# A nanobody against a bacterial four-helix bundle

The binding site on this bacterial four-helix bundle protein is a helical surface where charged side chains lie among tyrosines and isoleucines. A binder has to cover the nonpolar patches while giving polar partners to the charges it shields from water. The binder here is a 120-residue nanobody (VHH), numbered sequentially along its chain rather than by an antibody scheme.

Target sequence: MVTRFEDLVCWQEATSLAVEIYAVSRNGNFRQDFGFRDQLRRSAVSIASNIAEGKERETVPEFIRYLYIAKGSAGELKTQIIIAQQIGYVEQDCAKNLRQRVEKVSAMLGALIKTLKRK

Starting nanobody: QVKLQQSGGGLVQPGGSLRLSCAASESISPDDSLGWYRQAPGNQRELVATIINDGDTDYADSVKGRFTISRDNAKNTVYLQMNNLEPGDTAVYYCNLLKRDRGYDRYDYWGQGTQVTVSS

Predicted starting complex, target first:
Amino acid sequence: MVTRFEDLVCWQEATSLAVEIYAVSRNGNFRQDFGFRDQLRRSAVSIASNIAEGKERETVPEFIRYLYIAKGSAGELKTQIIIAQQIGYVEQDCAKNLRQRVEKVSAMLGALIKTLKRK
Amino acid sequence: QVKLQQSGGGLVQPGGSLRLSCAASESISPDDSLGWYRQAPGNQRELVATIINDGDTDYADSVKGRFTISRDNAKNTVYLQMNNLEPGDTAVYYCNLLKRDRGYDRYDYWGQGTQVTVSS
Repeated sequence: MVTRFEDLVCWQEATSLAVEIYAVSRNGNFRQDFGFRDQLRRSAVSIASNIAEGKERETVPEFIRYLYIAKGSAGELKTQIIIAQQIGYVEQDCAKNLRQRVEKVSAMLGALIKTLKRK
Repeated sequence: QVKLQQSGGGLVQPGGSLRLSCAASESISPDDSLGWYRQAPGNQRELVATIINDGDTDYADSVKGRFTISRDNAKNTVYLQMNNLEPGDTAVYYCNLLKRDRGYDRYDYWGQGTQVTVSS
């Protein structure tokens, strides 16, 4: 088991994804729809934040609890990416890449939860 | 603001059982995380059990096999069934709701606490 949340691959991927969400939402139609942009960015940051908070709580049950919350934020972000594509804010290929990245992080969270529950 | 009202604690002999209840003043989403914490005098509060998605449960090692968390979404209530109680289970038990606002960080809500005492 890793000792710091920064060493968790799911945290690293979630953090990288949040950075990409900021880049994608910096310009274009997002500038005129700051409410949707803010929700998208908060959902993305929430994934990494909950992973880190759970790890800092230092018990396995607390960690699992926060990993479930992070997974919920991943579902929220995935939904927002789909909406962004359908309303024309995000180009189809970009949206597909972002969606795949969210799905990867969600799968990593699910696998980590399963591993932690076996102990 | 969600209010959590607890009930069901008390004094019980070792080996006995108690059921704790915690009723929320508002509808609880299946995605919200409900949990039970306990705090004995002089100790830090510890997470005992959690439930999310109507069936994803987790337990502290010290209570596995003895405690069962459940929820009734129609009644907005979470339960902790405590069997085979031991003196080490003596504590104030708190229910906790972790609720996410849309696109924002979590909100924590705490019940008022209920005393569970296990002694002969």

Every structure and outcome below comes from computational prediction of the interface, and none from measurement.

In the starting model, the nanobody's Ser33, Tyr37, Thr50, Asn96 and Leu98 gather around the target's Arg65. CDR2 lies against the target's Tyr68, Ile64 and Lys117, while CDR3 reaches its Ser73, Glu76 and Arg42. Each variant makes two nanobody substitutions in the best design so far.

## Around the target's Arg65

With Thr57 to Pro and Leu98 to Asp in place, the target is predicted to be engaged far worse than by the starting design. No reliable binding arrangement emerges. Thr57 ordinarily makes a backbone hydrogen bond to the target's Lys117, and Leu98 rests against its Arg65 and Tyr66. Proline may distort the backbone, while aspartate puts a charge where a nonpolar side chain fits. Either could be responsible.

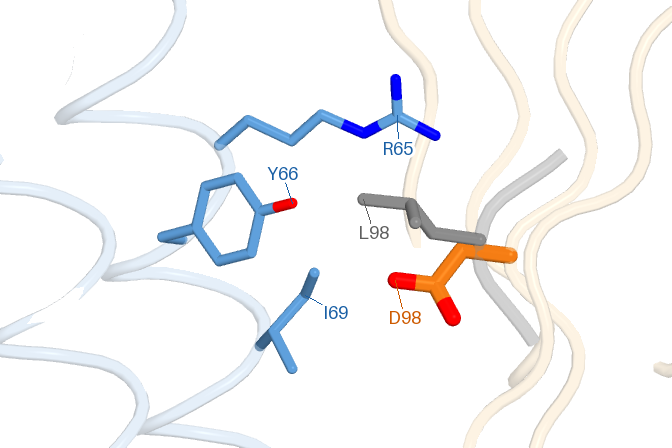
Leu98 to Asp beside the target's Arg65, Tyr66 and Ile69, with the old side chain gray, the new one orange and target residues blue. In every panel, a dashed line is a polar contact in that particular model; the text counts only contacts that most of the models share.

The variant with Thr50 to Val and Asn96 to Thr looks, in prediction, like a much worse binder than the starting design. The model cannot place it with confidence. Thr50 lies against the target's Arg65, and Asn96 hydrogen-bonds to it. Losing a hydroxyl at one position and an amide at the other plausibly leaves the arginine short of polar partners.

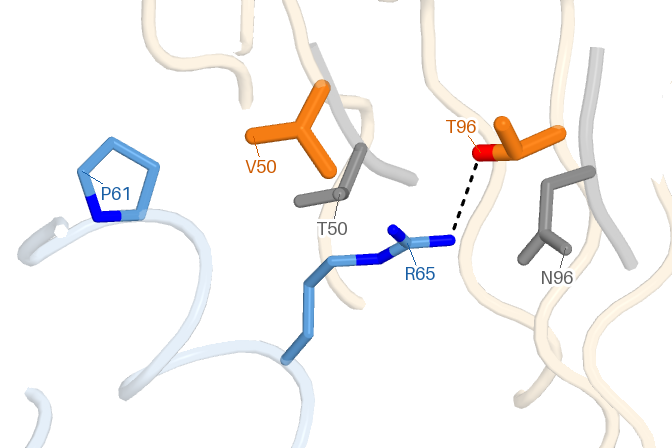
Asn96 to Thr and Thr50 to Val, with the target's Pro61 and Arg65.

Relative to the starting design, Ser33 to Gly with Gly103 to Ala seems, by computation, to strongly disfavor complex formation. The complex is left poorly defined. Ser33 hydrogen-bonds to the target's Arg65 through both backbone and side chain, and glycine has no hydroxyl to offer. Gly103 makes a backbone hydrogen bond to the target's Glu76, in a loop shape that alanine might hinder.

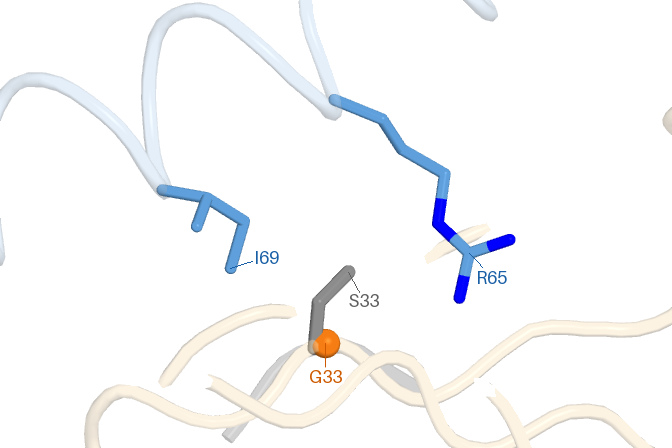
Ser33 to Gly near the target's Arg65 and Ile69.

## The CDR3 tip and neighboring loops

For Asp101 to Tyr with Tyr104 to Glu, predicted affinity is higher than that of the starting design. Position 101 has no lasting contact before or after, and Glu104 gives up the tyrosine's packing against the target's Arg42. Nanobody Asp58 gains contact with the target's Lys117, but Ser33, Asn96 and Arg100 lose some contacts, and Asp31 approaches the like-charged target Glu76. These changes do not explain the gain. Both substitutions carry forward in the new best design so far.

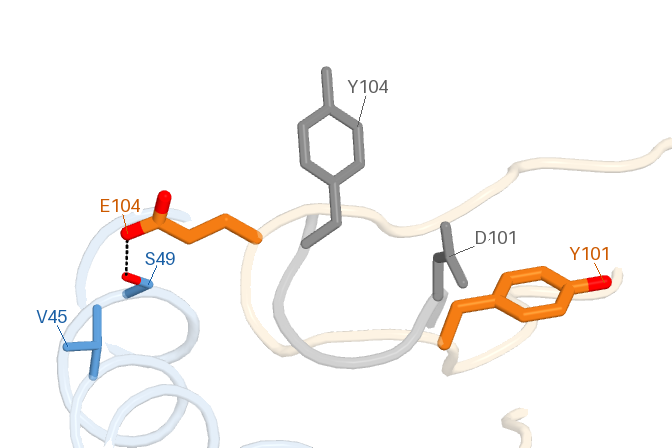
Tyr104 to Glu and Asp101 to Tyr in superposed designs, with the target's Val45 and Ser49.

Carrying Arg102 to Ser and Gly103 to Ser, the binder forms a far weaker modelled interaction than the best design so far. Both original residues only graze the target's Arg42, yet the variant has no dependable placement. Lost contacts explain little, so loop conformation may be the cause, since glycine permits backbone angles that are difficult for serine.

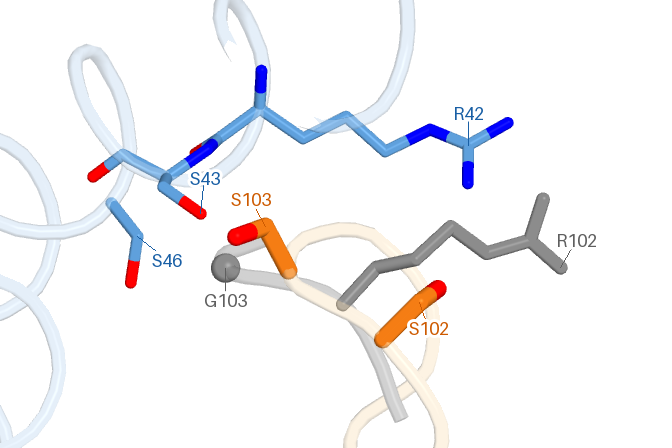
Gly103 to Ser and Arg102 to Ser in superposed designs, near the target's Arg42, Ser43 and Ser46.

Leu34 to Met with Asn53 to Arg leaves the predicted interaction about where it is. Methionine, like leucine, only brushes the target's Arg65. Arg53 adds a hydrogen bond to the backbone of the target's Tyr68, where asparagine has no regular contact. The extra bond brings no evident net benefit, and neither substitution is kept.

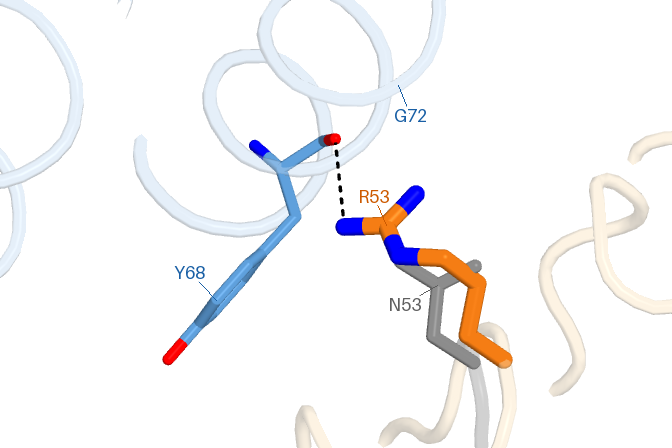
Asn53 to Arg beside the target's Tyr68 and Gly72.

## The target's Tyr68 and Arg65

With Asp56 to Trp and Asn96 to Met in place, modelled engagement is far worse than for the best design so far. No convincing complex forms. Asp56 sits against the target's Tyr68, where tryptophan may be too large. Methionine cannot reproduce the amide hydrogen bond from Asn96 to the target's Arg65.

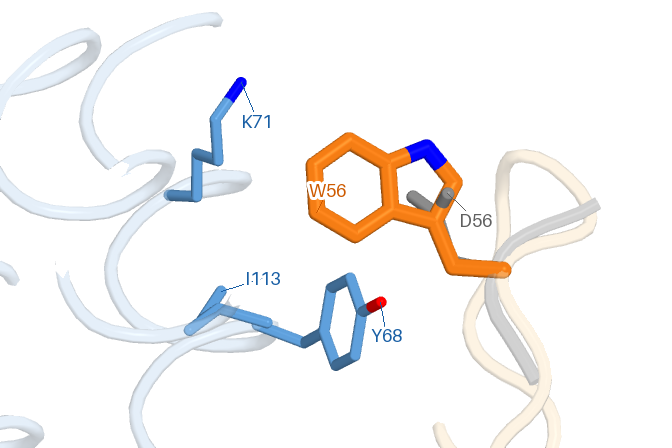
Asp56 to Trp in superposed designs, with the target's Tyr68, Lys71 and Ile113.

The variant with Ser33 to Asn and Arg102 to Leu is expected to be a worse binder than the best design so far. Asn33 keeps hydrogen bonding to the target's Arg65 and also reaches its backbone, but loses serine's packing on Ile69. Leu102 skims the target's Glu76 instead of Arg42. Nanobody Asp56 gains bonds to the target's Tyr68 and Lys117, and Gly103 to Glu76, while Thr57 loses its bond to Lys117 and Asp58 leaves Ile64. The added polar contacts apparently do not pay for the altered fit.

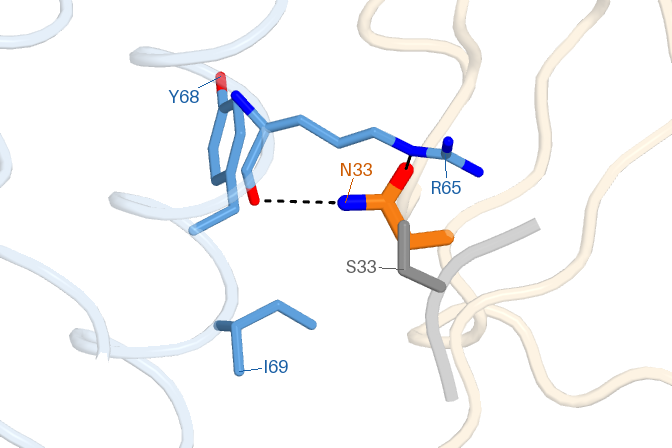
Ser33 to Asn among the target's Arg65, Tyr68 and Ile69.

Relative to the best design so far, Ser33 to Asp with Arg102 to Tyr is predicted to strongly disfavor complex formation. The binder's position becomes uncertain. Aspartate might seem a natural partner for the target's Arg65, but position 33 also adjoins its nonpolar Ile69, where a charge could be costly. Tyr102 replaces only a glancing contact, and its share of the loss is unknown.

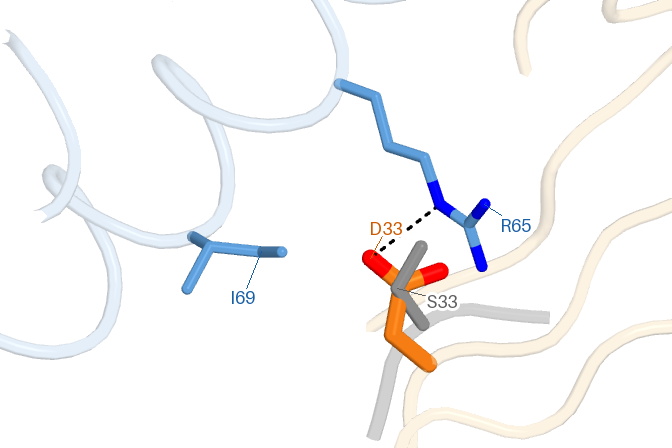
Ser33 to Asp next to the target's Arg65 and Ile69.

## Across the target's Tyr66 and Ile69

Computed affinity for the variant with Asp58 to Ala and Arg106 to Lys is higher than that of the best design so far. Arg106 simply rests on the target's Ile69. Lys106 keeps that contact, adds packing on Tyr66, and reaches a hydrogen bond to Asn50 and a salt bridge with Glu53. This suits lysine, whose carbon chain can cross a nonpolar patch and deliver its charge beyond.

Ala58 stays against the target's Ile64 but lets go of Lys117, and nanobody Thr50 gains a hydrogen bond to the target's Arg65. The lysine's contacts offer the readiest explanation, though its effect is not isolated. Both substitutions join the best design so far.

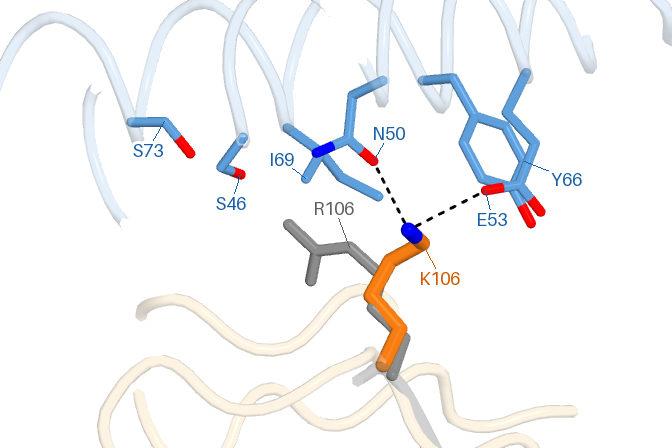
Arg106 to Lys with the target's Asn50, Glu53, Tyr66 and Ile69.

Carrying Leu98 to Thr and Arg100 to Tyr, the binder is predicted to interact far more weakly than the best design so far. It finds no trustworthy orientation. Threonine offers less nonpolar surface to the target's Arg65 and Tyr66. Arg100 hydrogen-bonds to the target's Ser73 and forms a salt bridge with Glu76, a charge pairing that tyrosine cannot supply.

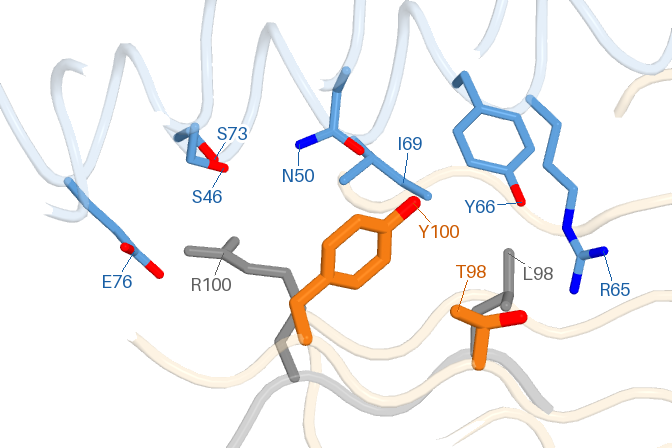
Arg100 to Tyr and Leu98 to Thr in superposed designs, with the target's Arg65, Tyr66, Ser73 and Glu76.

Ser33 to Phe with Asn96 to Asp greatly weakens the modelled interaction. Again the complex is unresolved. Phenylalanine removes the hydroxyl that bonds to the target's Arg65 and probably crowds the space beside Ile69. Asp96 could in principle pair with that arginine, but any such benefit fails to rescue the variant.

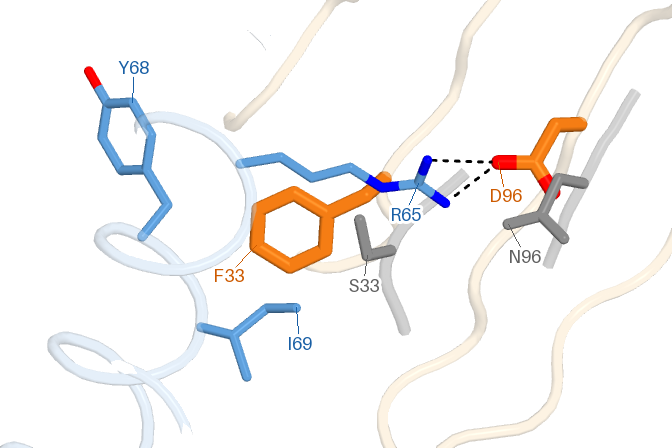
Ser33 to Phe and Asn96 to Asp, with the target's Arg65, Tyr68 and Ile69.

With Ser33 to Glu and Lys106 to Arg in place, predicted engagement falls far below that of the best design so far. No credible arrangement is found. Restoring arginine risks the lysine's bonds to the target's Asn50 and Glu53, but earlier designs dock with Arg106. Suspicion therefore falls more on the long, charged Glu33 beside the target's Arg65 and Ile69.

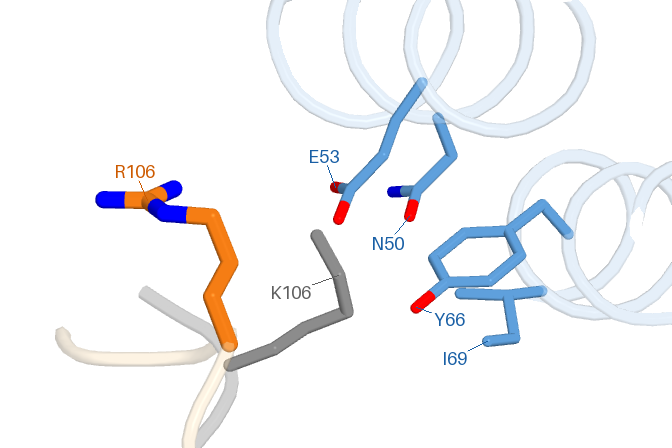
Lys106 to Arg in superposed designs, with the target's Asn50, Glu53, Tyr66 and Ile69.

The variant with Tyr59 to Arg and Leu98 to Ile looks like a worse binder than the best design so far in the model. Position 59 stays at the fringe of the target's Pro61. Ile98 still lies against the target's Arg65 but trades Tyr66 for Ile69. This suggests that leucine's shape matters along with its hydrophobicity, although Arg59 may contribute.

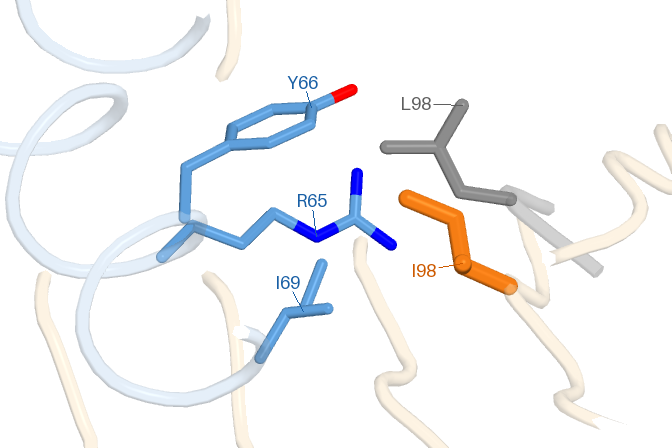
Leu98 to Ile against the target's Arg65, Tyr66 and Ile69.

Relative to the best design so far, Arg100 to Asn with Lys106 to Tyr is computed to disfavor complex formation by a wide margin. Asn100 loses the bond to the target's Ser73 and makes only passing contact with Glu76. Tyr106 keeps the target's Ile69 but loses Asn50, Glu53 and Tyr66. Removing both salt bridges likely accounts for much of the drop.

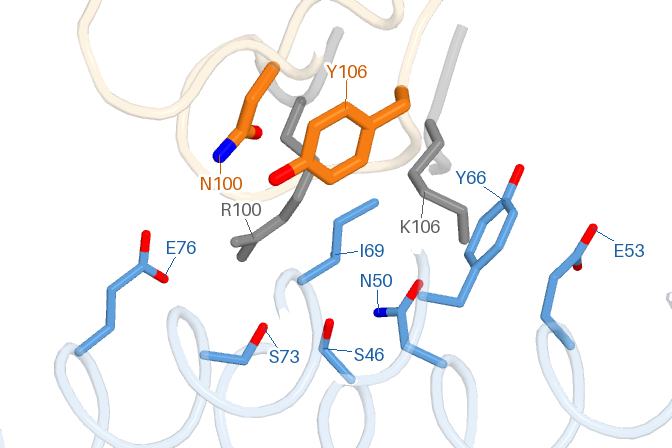
Lys106 to Tyr and Arg100 to Asn, with the target's Asn50, Glu53, Ser73 and Glu76.

## CDR2 and the rim of the site

For Leu34 to Asp with Ile52 to Val, predicted affinity is about the same as that of the best design so far. Position 34 remains marginal to the target's Arg65 despite its new charge. Val52 retains packing on the target's Tyr68 and loses it on Ile69, which appears affordable. Neither substitution carries forward.

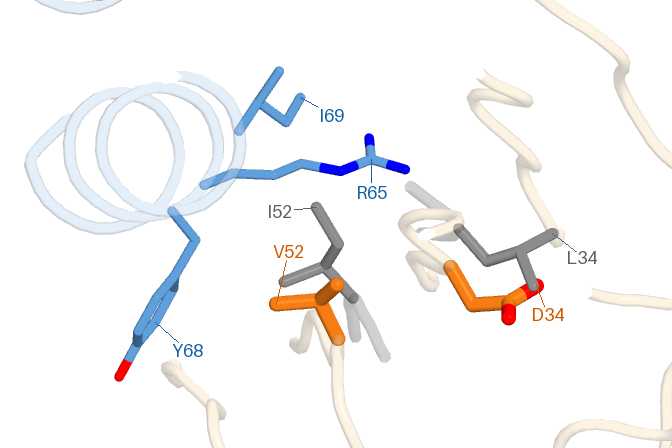
Ile52 to Val and Leu34 to Asp, with the target's Arg65, Tyr68 and Ile69.

Carrying Leu34 to Ile and Ile52 to Gln, the binder forms a much weaker predicted interaction than the best design so far. Ile34 hardly meets the target's Arg65, and Gln52 keeps Tyr68 while losing Ile69. Nanobody Thr50 loses its hydrogen bond to the target's Arg65, though Asn96 gains one and Asp56 bonds to the target's Tyr68 and Lys117. Valine also gives up Ile69, so glutamine's length or polarity is a likelier problem than that lost contact.

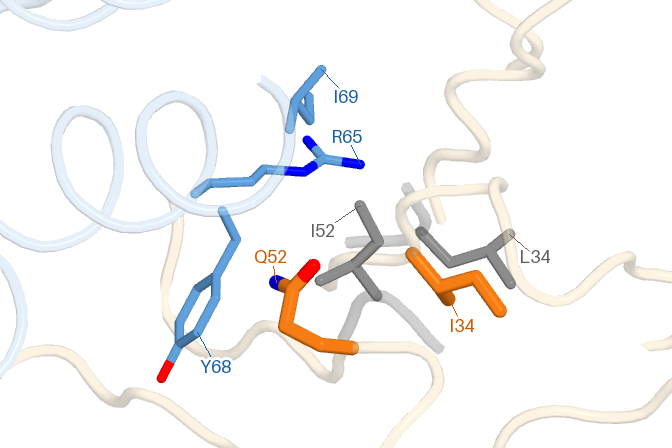
Ile52 to Gln and Leu34 to Ile, with the target's Arg65, Tyr68 and Ile69.

Ile52 to Met with Gly103 to Lys sharply weakens the computed interaction. Met52 keeps only the target's Tyr68. Where glycine just grazes the target's Arg42, Lys103 lies against Arg42, Ser43 and Glu76 and makes a backbone hydrogen bond to Ser46. Nanobody Asp56 again bonds to the target's Tyr68 and Lys117, but Ser33 leaves Ile69 and Thr50 loses its bond to Arg65. The gains at the edges may come at the expense of the central fit.

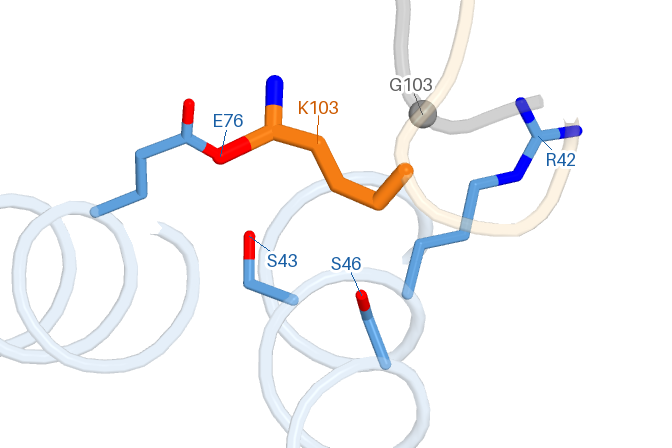
Gly103 to Lys among the target's Arg42, Ser43, Ser46 and Glu76.

With Asn53 to Arg and Arg102 to Ser in place, the target is predicted to be engaged better than by the best design so far. Neither residue at 53 holds a persistent contact here. Ser102 hydrogen-bonds to the target's Gln39 and removes a positive charge near its Arg42. Arg53 appeared earlier in a neutral pair, which points tentatively to the serine. The earlier failure of Ser102 may then reflect its partner, Gly103 to Ser. Both substitutions are kept.

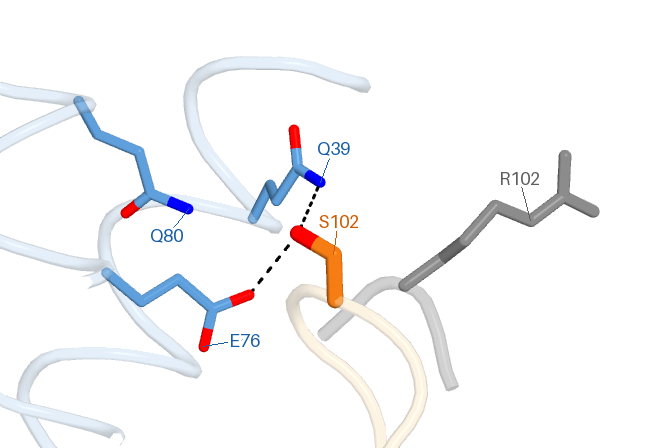
Arg102 to Ser in superposed designs, with the target's Gln39, Glu76 and Gln80.

## The whole interface

This last variant is the best overall. It differs from the start by Asn53 to Arg, Asp58 to Ala, Asp101 to Tyr, Arg102 to Ser, Tyr104 to Glu and Arg106 to Lys. It is predicted to bind far better than the start, with moderate confidence in the modelled interface.

Final nanobody: QVKLQQSGGGLVQPGGSLRLSCAASESISPDDSLGWYRQAPGNQRELVATIIRDGDTAYADSVKGRFTISRDNAKNTVYLQMNNLEPGDTAVYYCNLLKRYSGEDKYDYWGQGTQVTVSS

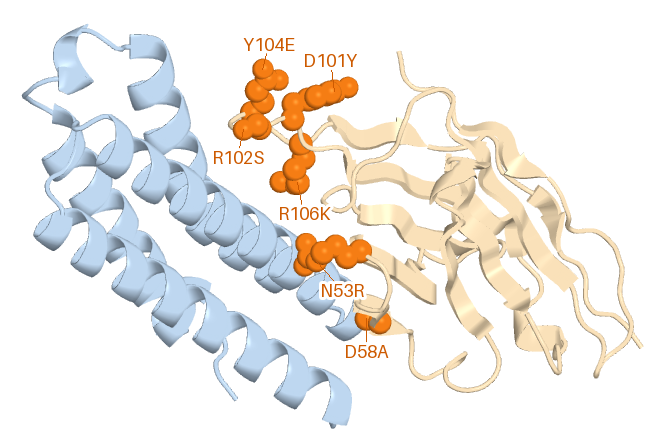
The final complex, with the target pale blue, the binder pale orange and side chains that differ from the start as orange spheres.

Because substitutions come in pairs, preferences at single positions are inferences. The predictions favor neutral hydrogen-bonding partners around the target's Arg65, supplied by nanobody Ser33, Tyr37, Thr50 and Asn96, with Leu98 packed against Arg65 and Tyr66. Nanobody Tyr37 and Leu47 cover the target's Glu62 and Pro61, and Thr57 bonds to its Lys117. A compact branched hydrophobe, Ile or Val, suits position 52 against the target's Tyr68, and alanine suffices at 58 against its Ile64.

In CDR3, the predictions favor long cationic side chains: Arg100 for the target's Ser73 and Glu76, and Lys106 across its Tyr66 and Ile69 to Asn50 and Glu53. At the tip they favor Ser102 facing the target's Gln39, with Gly103 presenting its backbone to the target's Arg42 and Glu76.

They disfavor variants that replace Ser33, Asn96, Leu98 or Gly103, put longer unbranched side chains at 52, or remove the CDR3 salt bridges. Extra contacts at the rim appear to be worth little when they disturb the fit around the target's Arg65.